The surface this binder covers on YsnE, a putative N-acetyltransferase from Gammaproteobacteria, is built mostly from helices and loops, with a few strand residues. It mixes hydrophobic side chains with charged and polar groups.

Target sequence: MSIVVQKDNLSDGAIIELLKSHLEQMYLHSPPESVHALKPDKLIDPTITFWSARVNGVLAGCGALKEVSPVLGEIKSMKTSQGFLRMGIARAVLKAILGEAQKRKYREVKLETGSSKHFAPAIALYQQYGFEPCRPFANYSEDPHSLFFTKKL

The binder is a 71-residue minibinder with three helices, and it starts as: QDEPITKEELRQEIKEFRKEFRIPFEVDDAEKAVYEYAKANGIKEITKENVLIVMTRIVLLYAGRYGFFDQ

All structures and outcomes here come from computation, and none is measured by experiment. Each variant is made from the best design so far, called the current lead, and is compared with it. Substitutions are always in the binder.

## Variant 1: Phe25Leu, Asp29Ser, Leu52Gln, Asp70Glu

All four original residues make only glancing contact with the target: loop residue Phe25 with Leu43, Asp29 of helix 2 with Lys39 and Leu43, Leu52 of helix 3 with Ile16, and loop residue Asp70 with Leu85, Arg86 and Pro121.

With these substitutions, predicted binding is down against the starting design, which remains the lead. The variant cannot be placed reliably on the target, and such light contacts do not explain why.

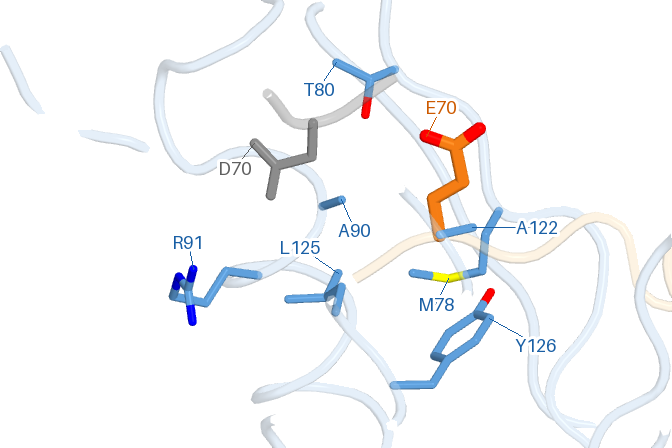
Asp70Glu laid onto the earlier pose, with the old side chain gray, the new one orange, and target residues including Met78, Arg91 and Leu125 blue. Dashes in these pictures mark polar contacts in a single prediction; the text counts only contacts that most of the models share.

## Variant 2: Thr6Ser, Phe21Met, Ala63Trp, Asp70Phe

Phe21 of helix 1 rests against target Ile16, Lys20 and Leu23, and its backbone hydrogen-bonds to target Tyr27. Ala63 of helix 3 meets target Leu23 and makes a backbone hydrogen bond to target Lys79. In the binder's loops, Thr6 has no lasting contact and Asp70 only marginal ones.

Predicted target engagement is reduced, and the lead stands. No dependable pose emerges. Losing the phenylalanine ring or crowding an alanine site with tryptophan could be responsible, but neither is tested alone.

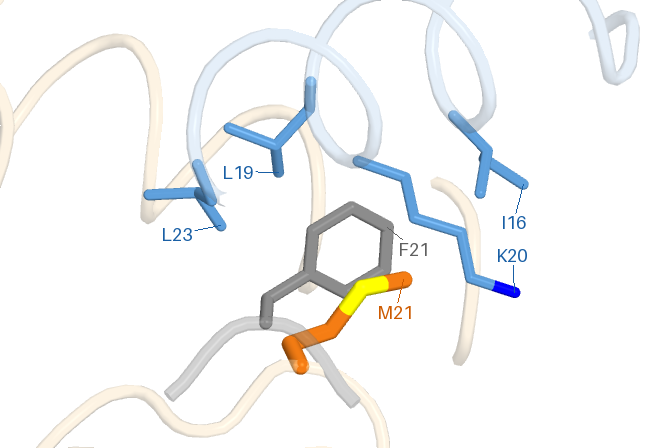
Phe21Met with target Ile16, Leu19, Lys20 and Leu23.

## Variant 3: Ala40Leu

Ala40, in helix 2, has no consistent contact with the target. Leucine adds hydrophobic bulk.

In the prediction this seems to hurt binding, so the starting design stays. The binder's placement becomes uncertain, and the contacts offer no explanation.

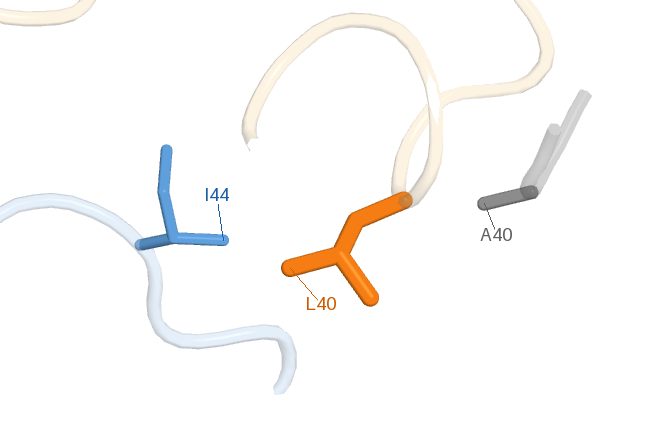
Ala40Leu beside target Ile44.

## Variant 4: Asn50His

Asn50 lies early in helix 3, without a regular partner on the target.

Predicted affinity holds steady, and the substitution is not kept. Histidine finds no partner either, so exchanging these polar side chains probably leaves the interface undisturbed.

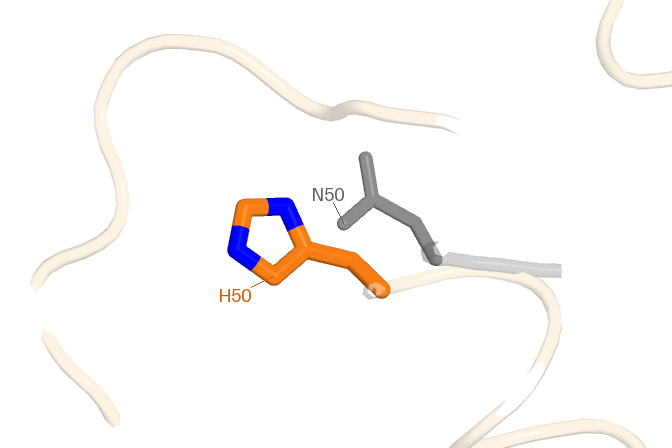
Asn50His, with no target residue near enough to draw.

## Variant 5: Ala40Leu, Arg57Ile, Gly67Met

Ala40 sits out of steady contact. In helix 3, Arg57 lies against target Ile44 and Phe50, while Gly67 grazes target His22, Met78, Phe119 and Ala122.

Computed binding is up, and all three substitutions enter the new lead. Leu40 reaches target Pro46, Ile57 adds target Leu10 to the arginine's partners, and Met67 settles on target Met78. Binder Glu36 and Tyr37 also gain contact with target Ile44, and binder Ile53 with target Leu10.

Isoleucine plausibly suits this hydrophobic patch better than a charged arginine, although its contribution is not isolated. Notice that Ala40Leu is unfavorable alone: a successful combination does not show that each member helps.

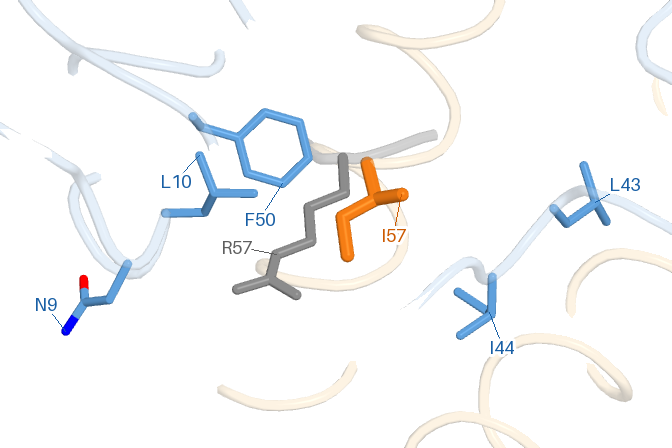
Arg57Ile among target Leu10, Leu43, Ile44 and Phe50.

## Variant 6: Phe21Gln, Ile58Arg, Arg65Pro

Phe21 covers target Ile16, Lys20 and Leu23. In helix 3, Ile58 touches target Leu43, while Arg65 contacts target Thr113, forms a salt bridge with target Glu112 and hydrogen-bonds to target Ser146.

Modelled engagement is greatly reduced, and the variant is dropped. It has no trustworthy pose. Each change is suspect, since two put polar groups against hydrophobic surface and proline tends to disrupt a helix.

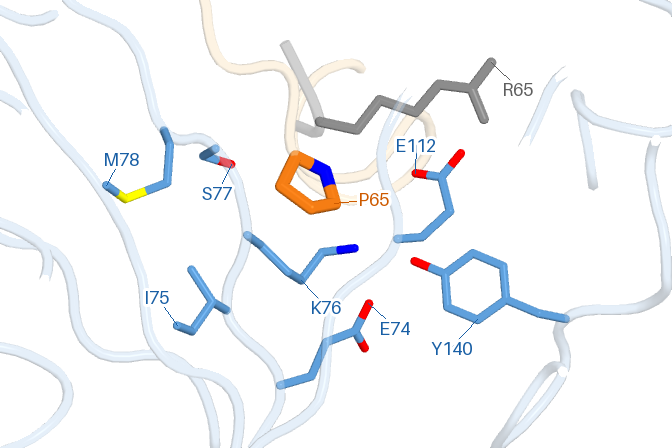
Arg65Pro with target residues including Lys76, Ser77 and Glu112.

## Variant 7: Phe21His, Asp70Gly

Here histidine replaces the Phe21 ring that lies on target Ile16, Lys20 and Leu23. Glycine replaces Asp70, which in the current lead touches target Arg86.

The pair seems to hurt predicted binding badly, leaving the lead unchanged. No clear binding mode is found. Histidine may be too polar for this site, though added flexibility from glycine could also contribute.

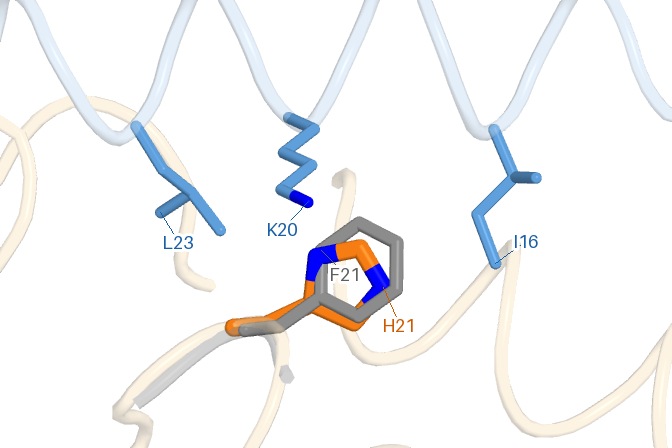
Phe21His laid onto the earlier pose, with target Ile16, Lys20 and Leu23.

## Variant 8: Phe69Leu

Phe69, at the end of helix 3, sits against target Ala90, Ala122 and Leu125.

Expected affinity stays about level, and the lead keeps phenylalanine. Leu69 meets target Pro121 instead. Binder Leu52 gains target Gly13, while binder Asp70 loses target Arg86. These exchanges may roughly cancel, suggesting that an aromatic ring is not essential here.

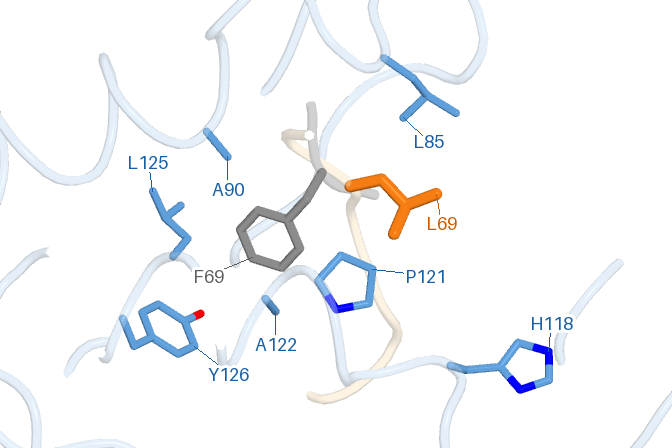
Phe69Leu near target Ala90, Pro121, Ala122 and Leu125.

## Variant 9: Ala63Ser

In the current lead, Ala63 only brushes target Leu23. Serine adds a hydroxyl with little extra volume.

Predicted binding is up, and Ser63 is carried forward. Its backbone hydrogen-bonds to target Lys79. Binder Phe21 gains target Leu19, and binder Phe68 gains target His22 and a backbone hydrogen bond with target Thr80. Three links to the target lapse: Glu20 to Lys20, Arg22 to Tyr27 and Thr56 to Leu10. Because the new hydrogen bonds use backbone atoms, the benefit may reflect a resettling of the helix more than the hydroxyl itself.

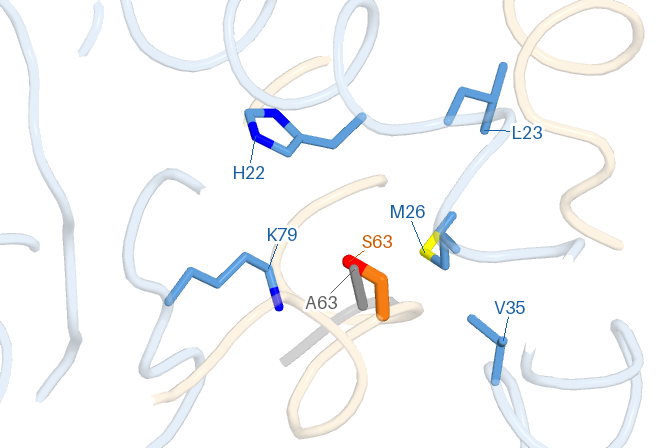
Ala63Ser with target His22, Leu23, Met26 and Lys79.

## Variant 10: Tyr62Gln

Tyr62, in helix 3, leans on Lys39 and Pro40 of the target.

With glutamine, computed engagement is sharply reduced, so tyrosine stays. The complex no longer has a well-defined arrangement. Glutamine can hydrogen-bond but lacks a broad, flat ring, which is probably what suits the target's proline and the hydrocarbon stem of its lysine.

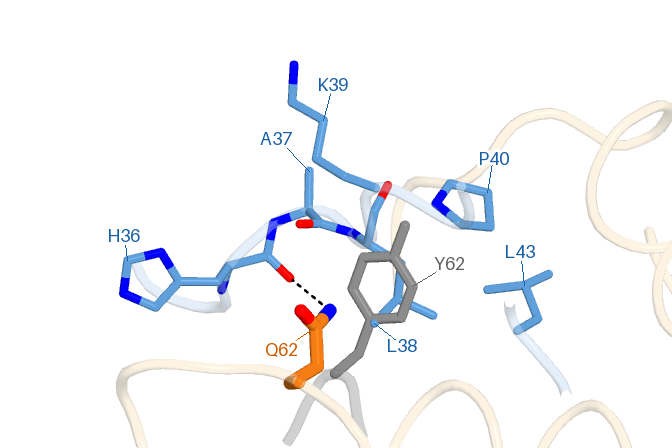
Tyr62Gln beside target Leu38, Lys39 and Pro40.

## Variant 11: Ile23Leu, Tyr62Glu

Ile23, in the loop after helix 1, touches target His36, and Tyr62 lies against target Lys39 and Pro40.

These substitutions appear to damage modelled binding severely, and neither is kept. The pose is unresolved. A negative charge near the target's lysine apparently cannot make up for the missing ring, although Ile23Leu may share the blame.

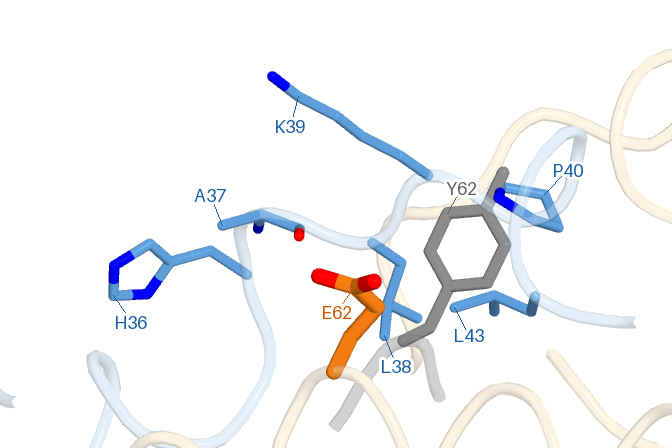
Tyr62Glu with target His36, Lys39 and Pro40.

## Variant 12: Glu36Lys

Glu36, in helix 2, rests on target Ile44. The substitution reverses its charge.

Predicted affinity rises, making this the new lead. Lys36 keeps that contact and hydrogen-bonds to the backbone of target Asp41 and Ile44. Lysine can donate hydrogen bonds to carbonyl oxygens, as glutamate cannot, and it likely sits more comfortably near the acidic aspartate.

Elsewhere, binder Glu20 regains its salt bridge with target Lys20, binder Arg22 regains its backbone hydrogen bond to target Tyr27, and binder Phe25 meets target Leu38. Binder Ile23 and Pro24 lose target His36, and binder Ala33 loses target Leu43.

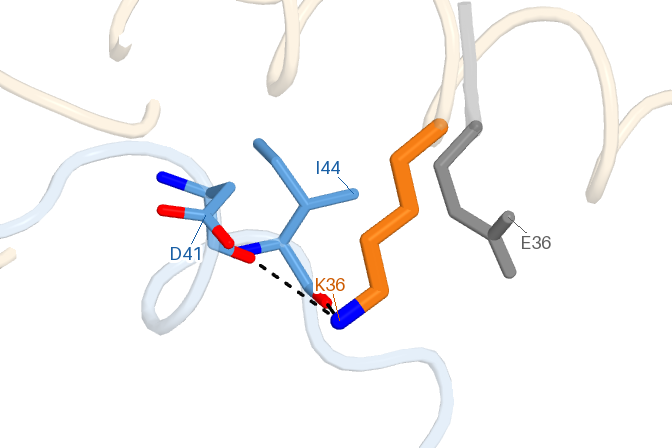
Glu36Lys with target Asp41 and Ile44.

## Variant 13: Ala33Leu

Ala33, one helical turn from binder Lys36, fits against target Pro40, Asp41 and Ile44.

With leucine, predicted binding is far down, and alanine is retained. Leu33 contacts target Pro40, Leu43 and Ile44, and binder Val54 gains target Ile44. However, binder Phe25 and Ala30 lose target Pro40, and binder Leu40 loses target Pro46. The larger side chain probably acts as a wedge, holding its neighbors away from the surface.

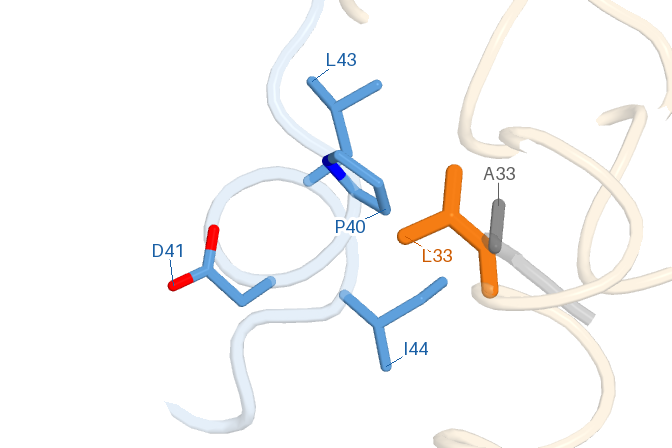
Ala33Leu among target Pro40, Asp41, Leu43 and Ile44.

## Variant 14: Ile57Glu

Ile57 occupies the hydrophobic patch formed by target Leu10, Ile44 and Phe50.

Expected engagement is much reduced, and the lead keeps isoleucine. No convincing pose remains. Burying a carboxylate here is probably costly. The original arginine is charged too, but its longer chain may offer hydrocarbon to the patch while keeping the charge in water.

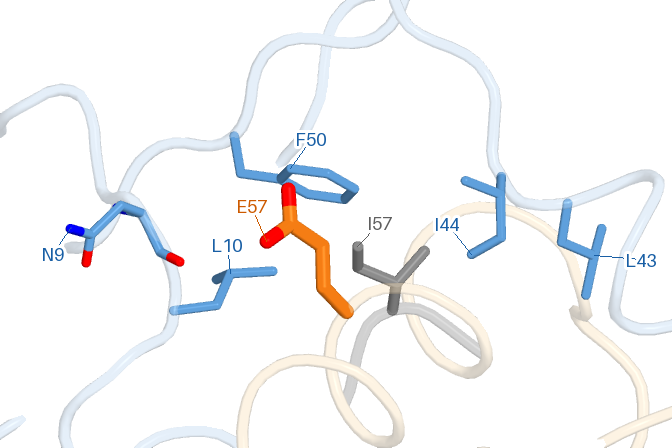
Ile57Glu laid onto the earlier pose, with target Leu10, Ile44 and Phe50.

## Variant 15: Phe17Tyr, Tyr66Arg

Phe17 of helix 1 touches target Ile16. Tyr66 of helix 3 lies on target Met26 and hydrogen-bonds to target Ser30.

Together the substitutions seem to help predicted binding, and both pass into the lead. Tyr17 keeps its contact, while Arg66 has no stable partner. Binder Leu61 gains target Phe50, and binder Arg65 loses target Phe119. These contacts do not readily explain the gain, and neither substitution can be credited separately.

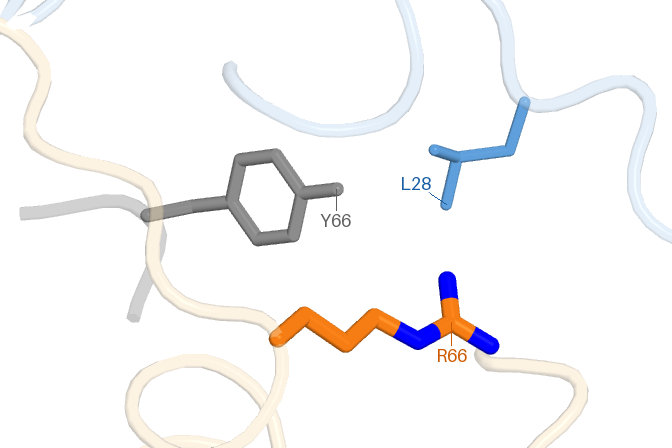
Tyr66Arg near target Leu28, with the old binder laid onto the new pose.

## Variant 16: Leu61Asp, Arg66Leu, Phe69Leu, Gln71His

In helix 3, Leu61 contacts target Leu43, Phe50 and Lys76, and Arg66 is unengaged. Phe69 now touches target Met78 and Phe119, with a backbone hydrogen bond to target His118. The terminal Gln71 meets target Pro121.

Modelled affinity rises, and all four substitutions are carried forward. The binder shifts on the target. Leu66 nestles among target Met26, Tyr27, Ser30 and Val35, and Leu69 moves to target Ser34 and His145. Asp61 retains only target Leu43, while His71 skims target Ser116 and His118.

Binder Arg22 and Pro24 gain target Pro32, and the latter also reaches target Leu38. Lost links to the target include Phe21 to Leu19, Phe25 to Pro40 and the backbone hydrogen bond from Leu60 to Ser77. The largely nonpolar surroundings of Leu66 may favor the new pose, but the four effects cannot be separated.

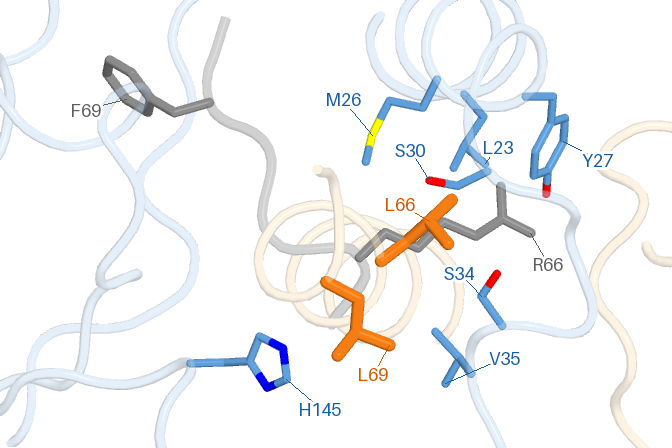
Phe69Leu and Arg66Leu with target Met26, Tyr27, Ser34, Val35 and His145, the old binder laid onto the new pose.

## Variant 17: Phe25Ile

Phe25, in the loop between helices 1 and 2, lightly touches target Leu38 and Pro40.

With isoleucine, computed binding is down steeply, and the substitution is rejected. Ile25 presses on target Pro40 and binder Val59 gains target Leu23, but binder Pro24 loses target Pro32 and Leu38, and binder Ala33 loses target Asp41. A side chain branched close to the backbone may reshape the loop, so even a residue with little direct contact can matter.

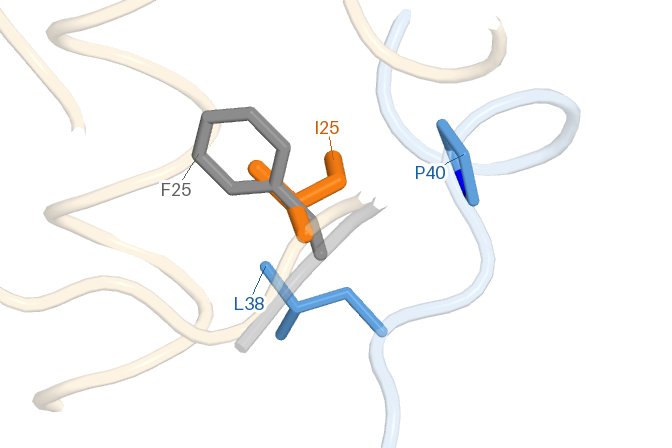
Phe25Ile with target Leu38 and Pro40.

## What the target wants from a binder

The best design overall is variant 16, predicted to bind far better than the starting design and modelled with a confident interface.

Its sequence is: QDEPITKEELRQEIKEYRKEFRIPFEVDDAEKAVYKYAKLNGIKEITKENVLIVMTIIVLDYSGRLMFLDH

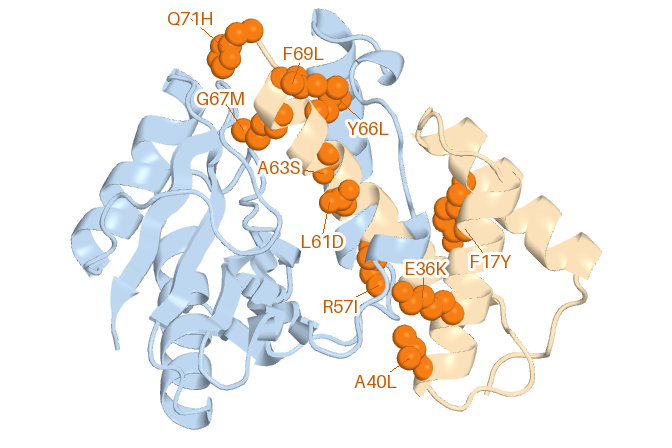
The final complex, with the target pale blue, the binder pale orange, and side chains that differ from the start as orange spheres.

The predictions favor a largely hydrophobic face on helix 3. Binder Ile57 covers target Leu10, Leu43, Ile44 and Phe50, with binder Thr56, Val59 and Leu60 extending the surface toward target Ile16 and Leu19. Position 62 favors tyrosine, which in the final pose contacts target Leu23, Tyr27, Pro32, Val35 and Leu38 and hydrogen-bonds to that proline's backbone. A small serine suits position 63. Binder Leu66, Met67 and Phe68 add nonpolar contact around target Met26 and Phe119, although none is tested alone.

On helix 1, the favored designs set aromatic rings at positions 17 and 21 against target Ile16, beside a salt bridge from binder Glu20 to target Lys20. Every replacement of binder Phe21 fares worse, though always alongside other changes. The following loop prefers phenylalanine at 25. Helix 2 does best with a small alanine at 33 and a lysine at 36 that reaches the backbone of target Asp41 and Ile44.

The predictions argue against glutamate at binder position 57, extra bulk at 33, isoleucine at 25 and loss of the ring at 62. With less certainty, because they appear only in combinations, they also disfavor arginine at 58, tryptophan at 63 and proline at 65.